Scientist: The target is a phage gp6-like head-tail connector protein from Bacillota.

Its sequence: MENYELLIECKKGLGISEGSNVFDGLLNQKIKAIKSYMKNAGVSDAKMEDDLAVGVIVMGVADLWQTSPGEVRFSPALNTLINQLTYDSEVT

The starting minibinder: MSIREKVFGIIEAVAKKLIEKGVDEKAVEMMLANLKSVSTKYLEAEPEEAQLQFLNGLENEDPKVLEEDVKKMVEALIKISAAG

Predicted complex (target, then binder):
Amino acid sequence: MENYELLIECKKGLGISEGSNVFDGLLNQKIKAIKSYMKNAGVSDAKMEDDLAVGVIVMGVADLWQTSPGEVRFSPALNTLINQLTYDSEVT
Amino acid sequence: MSIREKVFGIIEAVAKKLIEKGVDEKAVEMMLANLKSVSTKYLEAEPEEAQLQFLNGLENEDPKVLEEDVKKMVEALIKISAAG
């Protein structure tokens, strides 16, 4: 999925107006952070393109956006989905 | 004033308006802190040109759109807090 499409989906998840570009840079920074988190957890490059990965990225960006400074808590749903993607990524 | 101080001033002004309109003060303050944190991380990571684009975006955005965006973020935060 193109990064532009991820950005639009993140805006929808956060309630930001789609015509508002003010937070695009901040959102892109968080998208990169979540992708790194997923890859470090073992999600393959191929699975990063999966439709499920889009939902995981959007949820993770929302978690980073809505968590108090210094206290990042990923939702149980996020970690469950990452584990599912990681499990499938180990299949060669 | 630094770019960061100008950015924080705009976000603080939006938070103040939301509190004046009766949005839950504790939730607004939490979202204000979150927005300052994500903004700081962006400003620390990016070159000055990108920092100025972010600030100019905030300065030029329709105040009602910005207020509504932040209000929706606060409402989402309230839902998370009520569930916890």

All structures and binding outcomes here come from computation rather than experiment.

What does M30H, in the binder's second helix, do?

Colleague: Computed binding stays about level. Met30 has no steady target contact, while histidine hydrogen-bonds to target Ser68. That bond brings no clear gain, so the starting design stays.

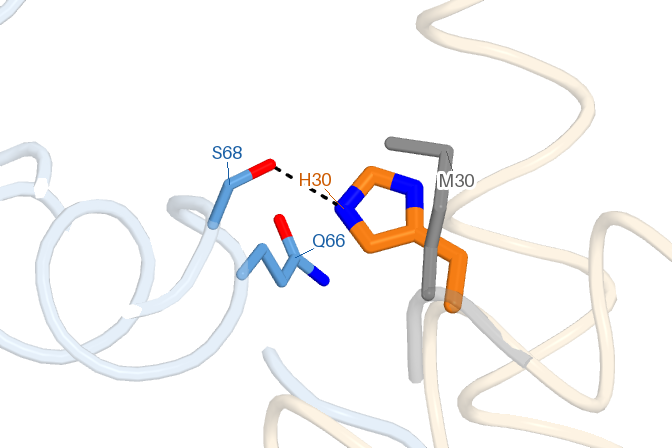
M30H is shown with the old side chain gray, the new one orange, and target Gln66 and Ser68 blue. Only one of the repeated predictions is pictured each time, with dashes for its possible hydrogen bonds; the text counts only contacts that most of the models share.

Scientist: What about V38F in helix 2 together with F54H in helix 3?

Colleague: The pair underperforms badly in silico and is dropped. Binder Val38 sits against target Leu26, Lys30 and Trp65, and binder Phe54 also meets Leu26. The variant has no reliable placement on the target. Crowding at 38 or added polarity at 54 could be responsible.

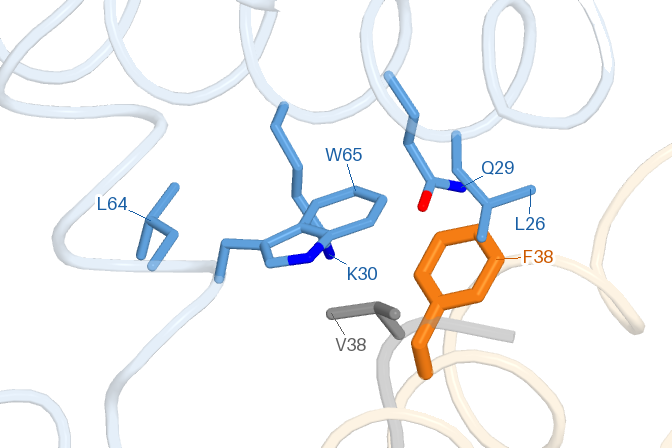
V38F is overlaid on the earlier pose beside target Leu26, Lys30 and Trp65.

Scientist: And Y42S in helix 2 with M73F in helix 4?

Colleague: Computed binding goes down sharply, so neither is kept. Binder Tyr42 covers target Gly25, Leu26 and Gln29, while binder Met73 rests on target Ile16 and Phe23. The new contacts are too uncertain to read. Serine gives up a broad ring, and phenylalanine may fit less readily than flexible methionine, but their effects cannot be separated.

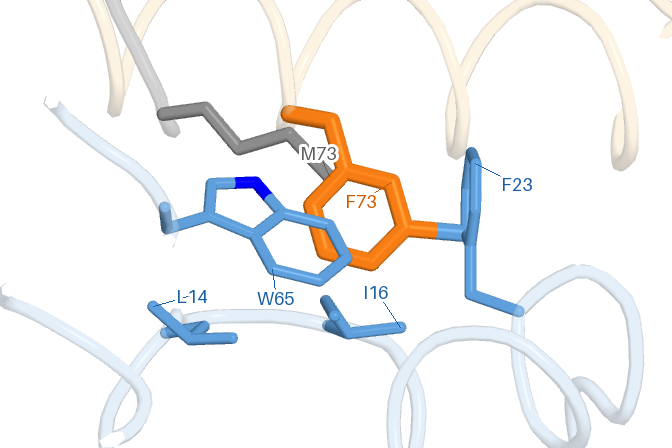
M73F appears with target Leu14, Ile16, Phe23 and Trp65.

Scientist: How does I80Y, in helix 4, fare?

Colleague: It is expected to help, and becomes the best design so far. Ile80 only grazes target Gln66. Tyrosine lies against target Asp63 and Gln66 and hydrogen-bonds to Asp63, so its longer reach and polar tip seem to suit this patch. Binder Phe54 also gains contact with target Phe23.

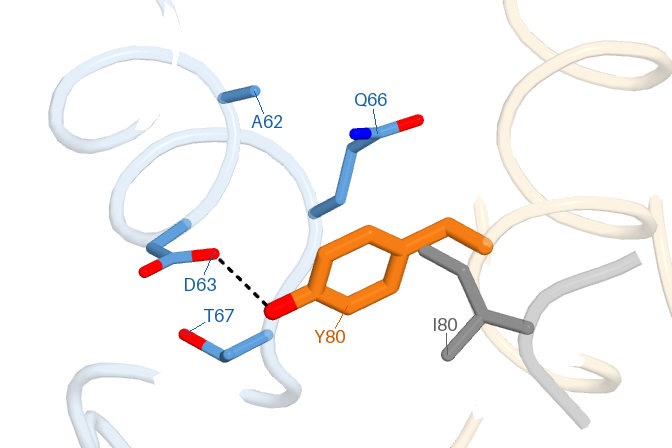
I80Y is drawn beside target Asp63, Gln66 and Thr67.

Scientist: On that design, what do Y42W and, in helix 4, D69P do?

Colleague: They are expected to hurt greatly and are set aside. Binder Asp69 hydrogen-bonds to target Ser17 and Ser20, and the variant gives no trustworthy bound arrangement. Proline lacks the carboxylate and may distort the helix, while tryptophan may be too bulky for Tyr42's place against target Gly25, Leu26 and Gln29.

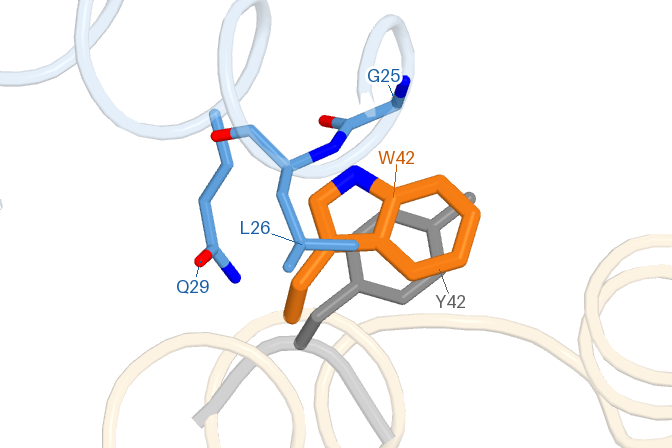
Y42W is overlaid on the earlier pose with target Gly25, Leu26 and Gln29.

Scientist: What comes of S81K, also in helix 4?

Colleague: Computed binding goes up, and Lys81 is carried forward with Tyr80. Serine makes no lasting target contact, whereas lysine hydrogen-bonds to the backbone of target Gln66. Its length probably lets it span a gap that serine cannot.

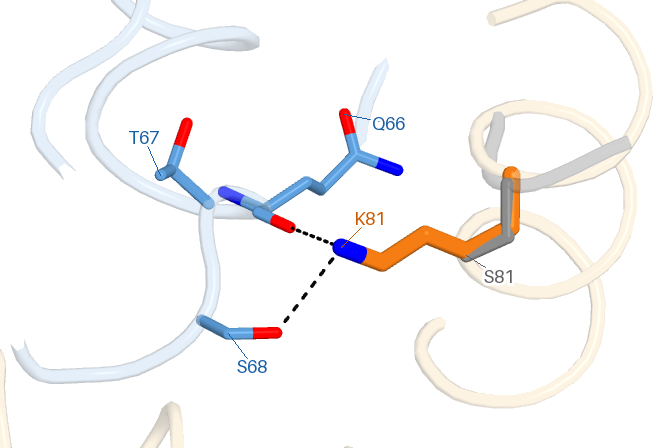
S81K appears near target Gln66, Thr67 and Ser68.

Scientist: And E46R, in a binder loop?

Colleague: It underperforms by a wide margin in silico, so Glu46 stays. Glutamate only brushes target Gln29, and with arginine the binder cannot be placed with confidence. The charge is reversed, but so slight a contact does not explain the loss.

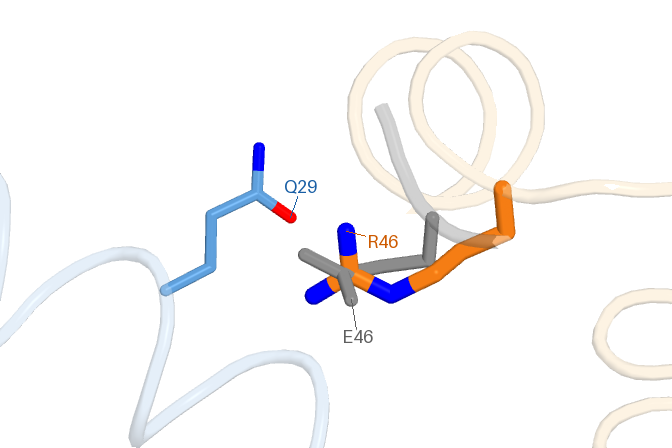
E46R is shown with target Gln29.

Scientist: How about K72F and M73E, neighbors in helix 4?

Colleague: Computed binding falls steeply, and both are discarded. Binder Lys72 lies against target Gly15, and binder Met73 against target Ile16 and Phe23. No dependable complex emerges for the variant. Putting a charge against those nonpolar residues is plausibly costly, though the new ring at 72 may contribute.

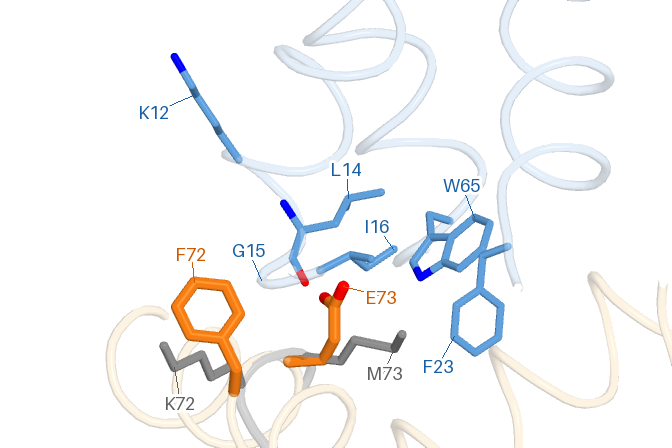
M73E and K72F are overlaid on the earlier pose near target Gly15, Ile16 and Phe23.

Scientist: What does the round with N34S, in helix 2, show?

Colleague: That replacement is expected to hurt, so Asn34 remains. Asparagine hydrogen-bonds to the backbone of target Gln66, while serine, apparently too short, only skims target Trp65 and Gln66. Binder Lys81 loses its bond to that backbone too.

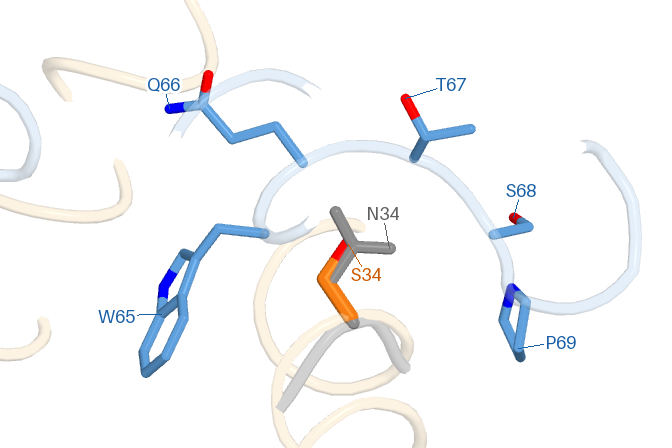
N34S is drawn with target Trp65, Gln66, Thr67, Ser68 and Pro69.

Scientist: Back at binder position 80, what about Y80S?

Colleague: It underperforms the best design so far in silico, and tyrosine stays. Serine loses the bond and packing with target Asp63 and hardly reaches target Gln66. Binder Lys81 again loses its backbone bond. Binder Met73 gains contact with target Trp65, evidently without making up the difference.

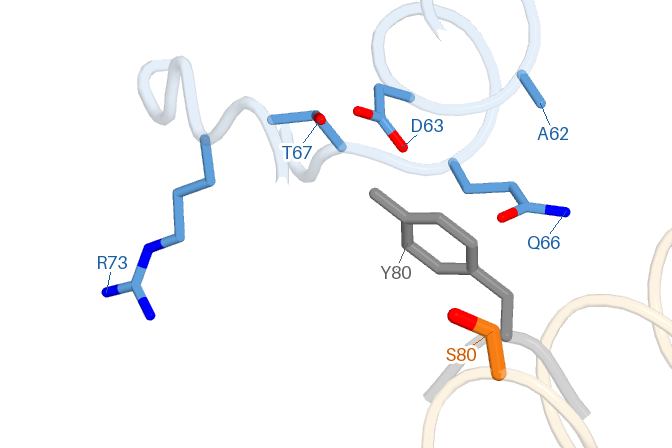
Y80S appears beside target Asp63, Gln66 and Thr67.

Scientist: And L66E, in helix 4?

Colleague: Computed binding goes far down, so leucine is retained. Binder Leu66 rests on target Phe23, and the glutamate variant has no convincing bound position. A carboxylate is probably a poor partner for that ring, since burying it means shedding water with no opposite charge in return.

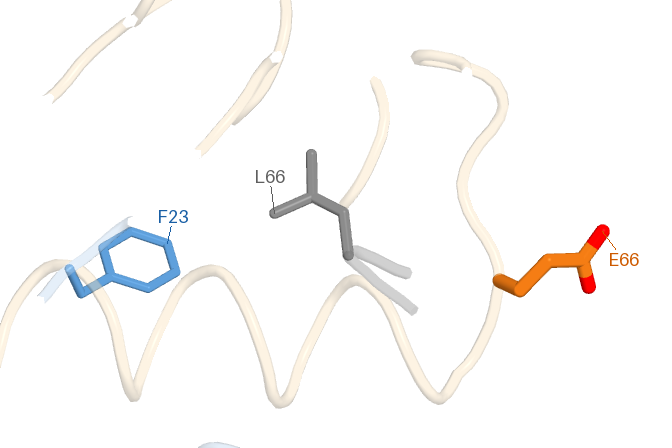
L66E is overlaid on the earlier pose next to target Phe23.

Scientist: What happens with K41D in helix 2 plus K72G?

Colleague: Together they outperform the best design so far in silico, and both are kept. Binder Asp41 preserves the backbone hydrogen bond to target Gln29 and adds a salt bridge with target Lys30, where lysine offered a like charge. Binder Gly72 scarcely meets target Leu14 and Gly15, giving up lysine's packing on Gly15.

Elsewhere, binder Leu35 and Leu58 gain contact with target Phe23, binder Tyr42 gains a backbone bond to target Gln29, and binder Val38 leaves target Leu26. The charge pairing is an appealing explanation, but neither replacement is tested alone.

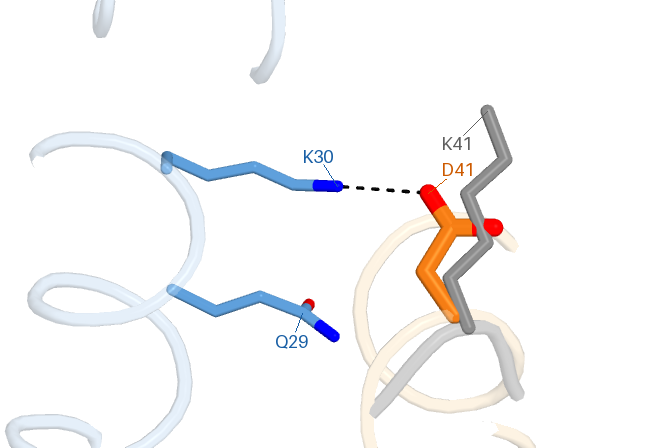
K41D is shown with target Gln29 and Lys30.

Scientist: From there, what does G72A do?

Colleague: Computed binding goes down, so glycine stays. Alanine sits against target Gly15, binder Asn34 gains a bond to the backbone of target Trp65, and binder Val38 regains target Leu26. However, binder Leu35 and Leu58 both lose target Phe23. They also lack that contact with lysine at 72, which suggests that even a small side chain here shifts how the binder sits.

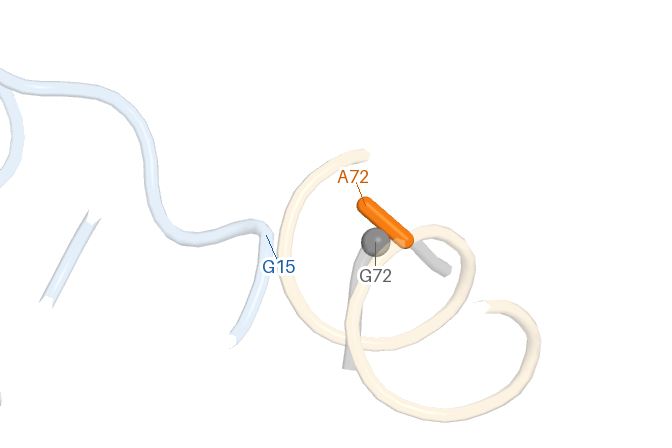
G72A appears beside target Gly15.

Scientist: How does D69H compare?

Colleague: It is expected to hurt and is not adopted. Binder Asp69 hydrogen-bonds to target Ser20 and to both the side chain and backbone of target Ser17. Histidine touches both serines but bonds only to Ser20. A compact carboxylate seems better at accepting hydrogen bonds from this loop.

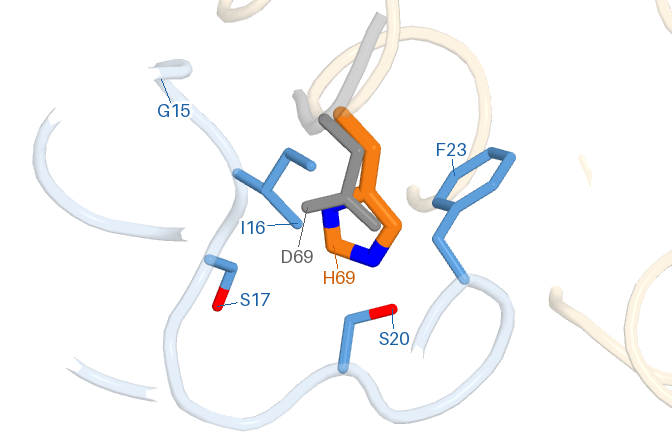
D69H is drawn with target Ile16, Ser17 and Ser20.

Scientist: What about Y80E?

Colleague: Glutamate underperforms tyrosine in silico, so Tyr80 remains. It keeps contact with target Gln66 but loses target Asp63 and Thr67, and the acidic Asp63 may repel it. Binder Lys81 also loses its bond to the target Gln66 backbone and a salt bridge it has by now formed with target Glu71. Tyrosine may therefore help position its neighbor.

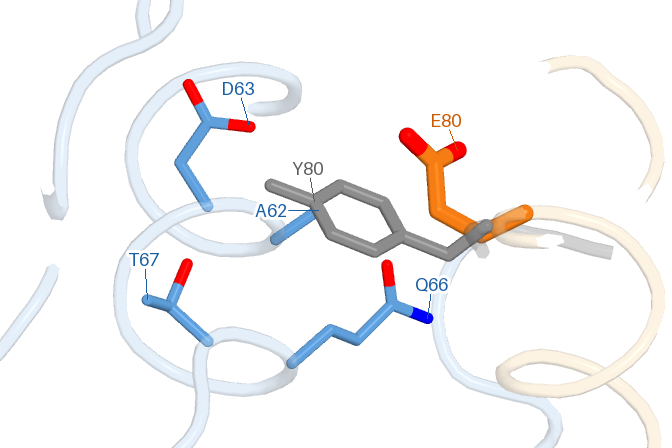
Y80E is shown near target Asp63, Gln66 and Thr67.

Scientist: And Y42F?

Colleague: Computed binding is essentially unchanged, and Tyr42 stays. Phenylalanine still covers target Gly25 and Leu26 and keeps the backbone bond to target Gln29, losing only the packing against Gln29. The hydroxyl appears dispensable.

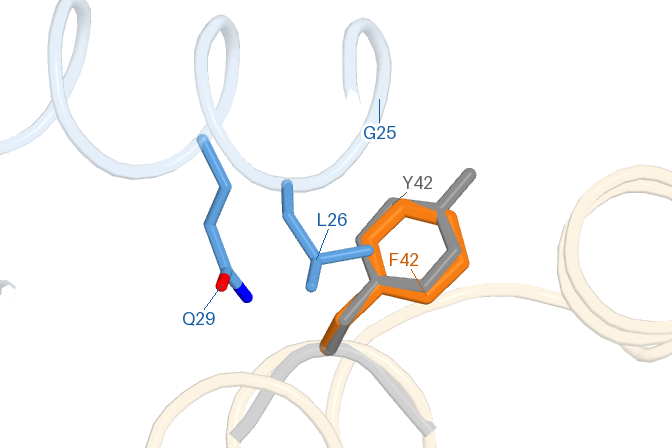
Y42F appears with target Gly25, Leu26 and Gln29.

Scientist: What does A45G, in helix 2, change?

Colleague: It is expected neither to help nor to hurt, so alanine is kept. Both residues make only glancing contact with target Gln29, so the methyl group probably adds little.

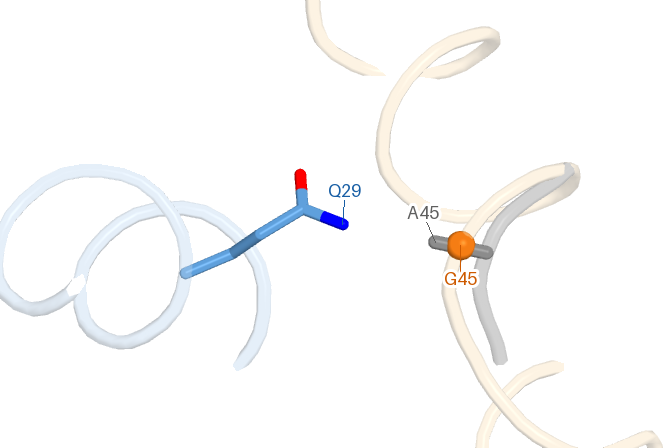
A45G is drawn beside target Gln29.

Scientist: How about R4K, in helix 1?

Colleague: It performs about the same in silico, and Arg4 remains. Neither residue holds a contact with the target, and the positive charge is conserved.

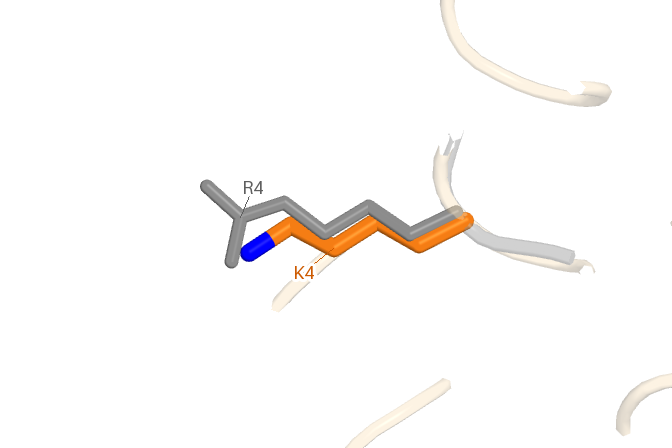
R4K is shown with no target residue close enough to draw.

Scientist: Which design is best overall?

Colleague: The one carrying K41D, K72G, I80Y and S81K. It far outperforms the start in silico, and its interface is predicted with confidence.

Its sequence: MSIREKVFGIIEAVAKKLIEKGVDEKAVEMMLANLKSVSTDYLEAEPEEAQLQFLNGLENEDPKVLEEDVKGMVEALIKYKAAG

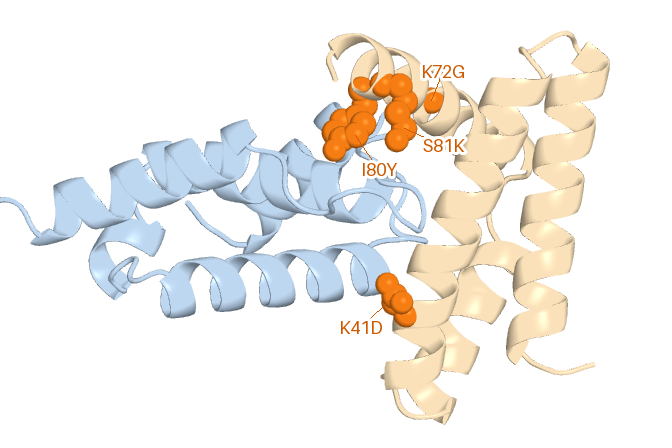
The whole complex shows the target in pale blue and the binder in pale orange, with side chains that differ from the start as orange spheres.

Scientist: What does this target want from a binder?

Colleague: The predictions favor a nonpolar center. Binder Leu35, Phe54, Leu58, Leu66 and Met73 surround target Phe23, while binder Val38 and Met73 meet target Trp65. Either tyrosine or phenylalanine at binder position 42 covers target Gly25 and Leu26.

Around that center, they favor polar side chains of matching reach and charge. Binder Asp69 engages target Ser17 and Ser20, binder Tyr80 bonds to target Asp63, and binder Asn34 and Lys81 hold the backbone of target Gln66. Binder Asp41, facing target Lys30, is favored in combination with glycine at 72.

In the binder, they argue against glutamate at 66, serine at 34, serine or glutamate at 80, histidine at 69, alanine at 72 and arginine at 46. Bulk at 38, histidine at 54, serine or tryptophan at 42, proline at 69 and replacements of Met73 also warrant caution, though those are seen only in pairs.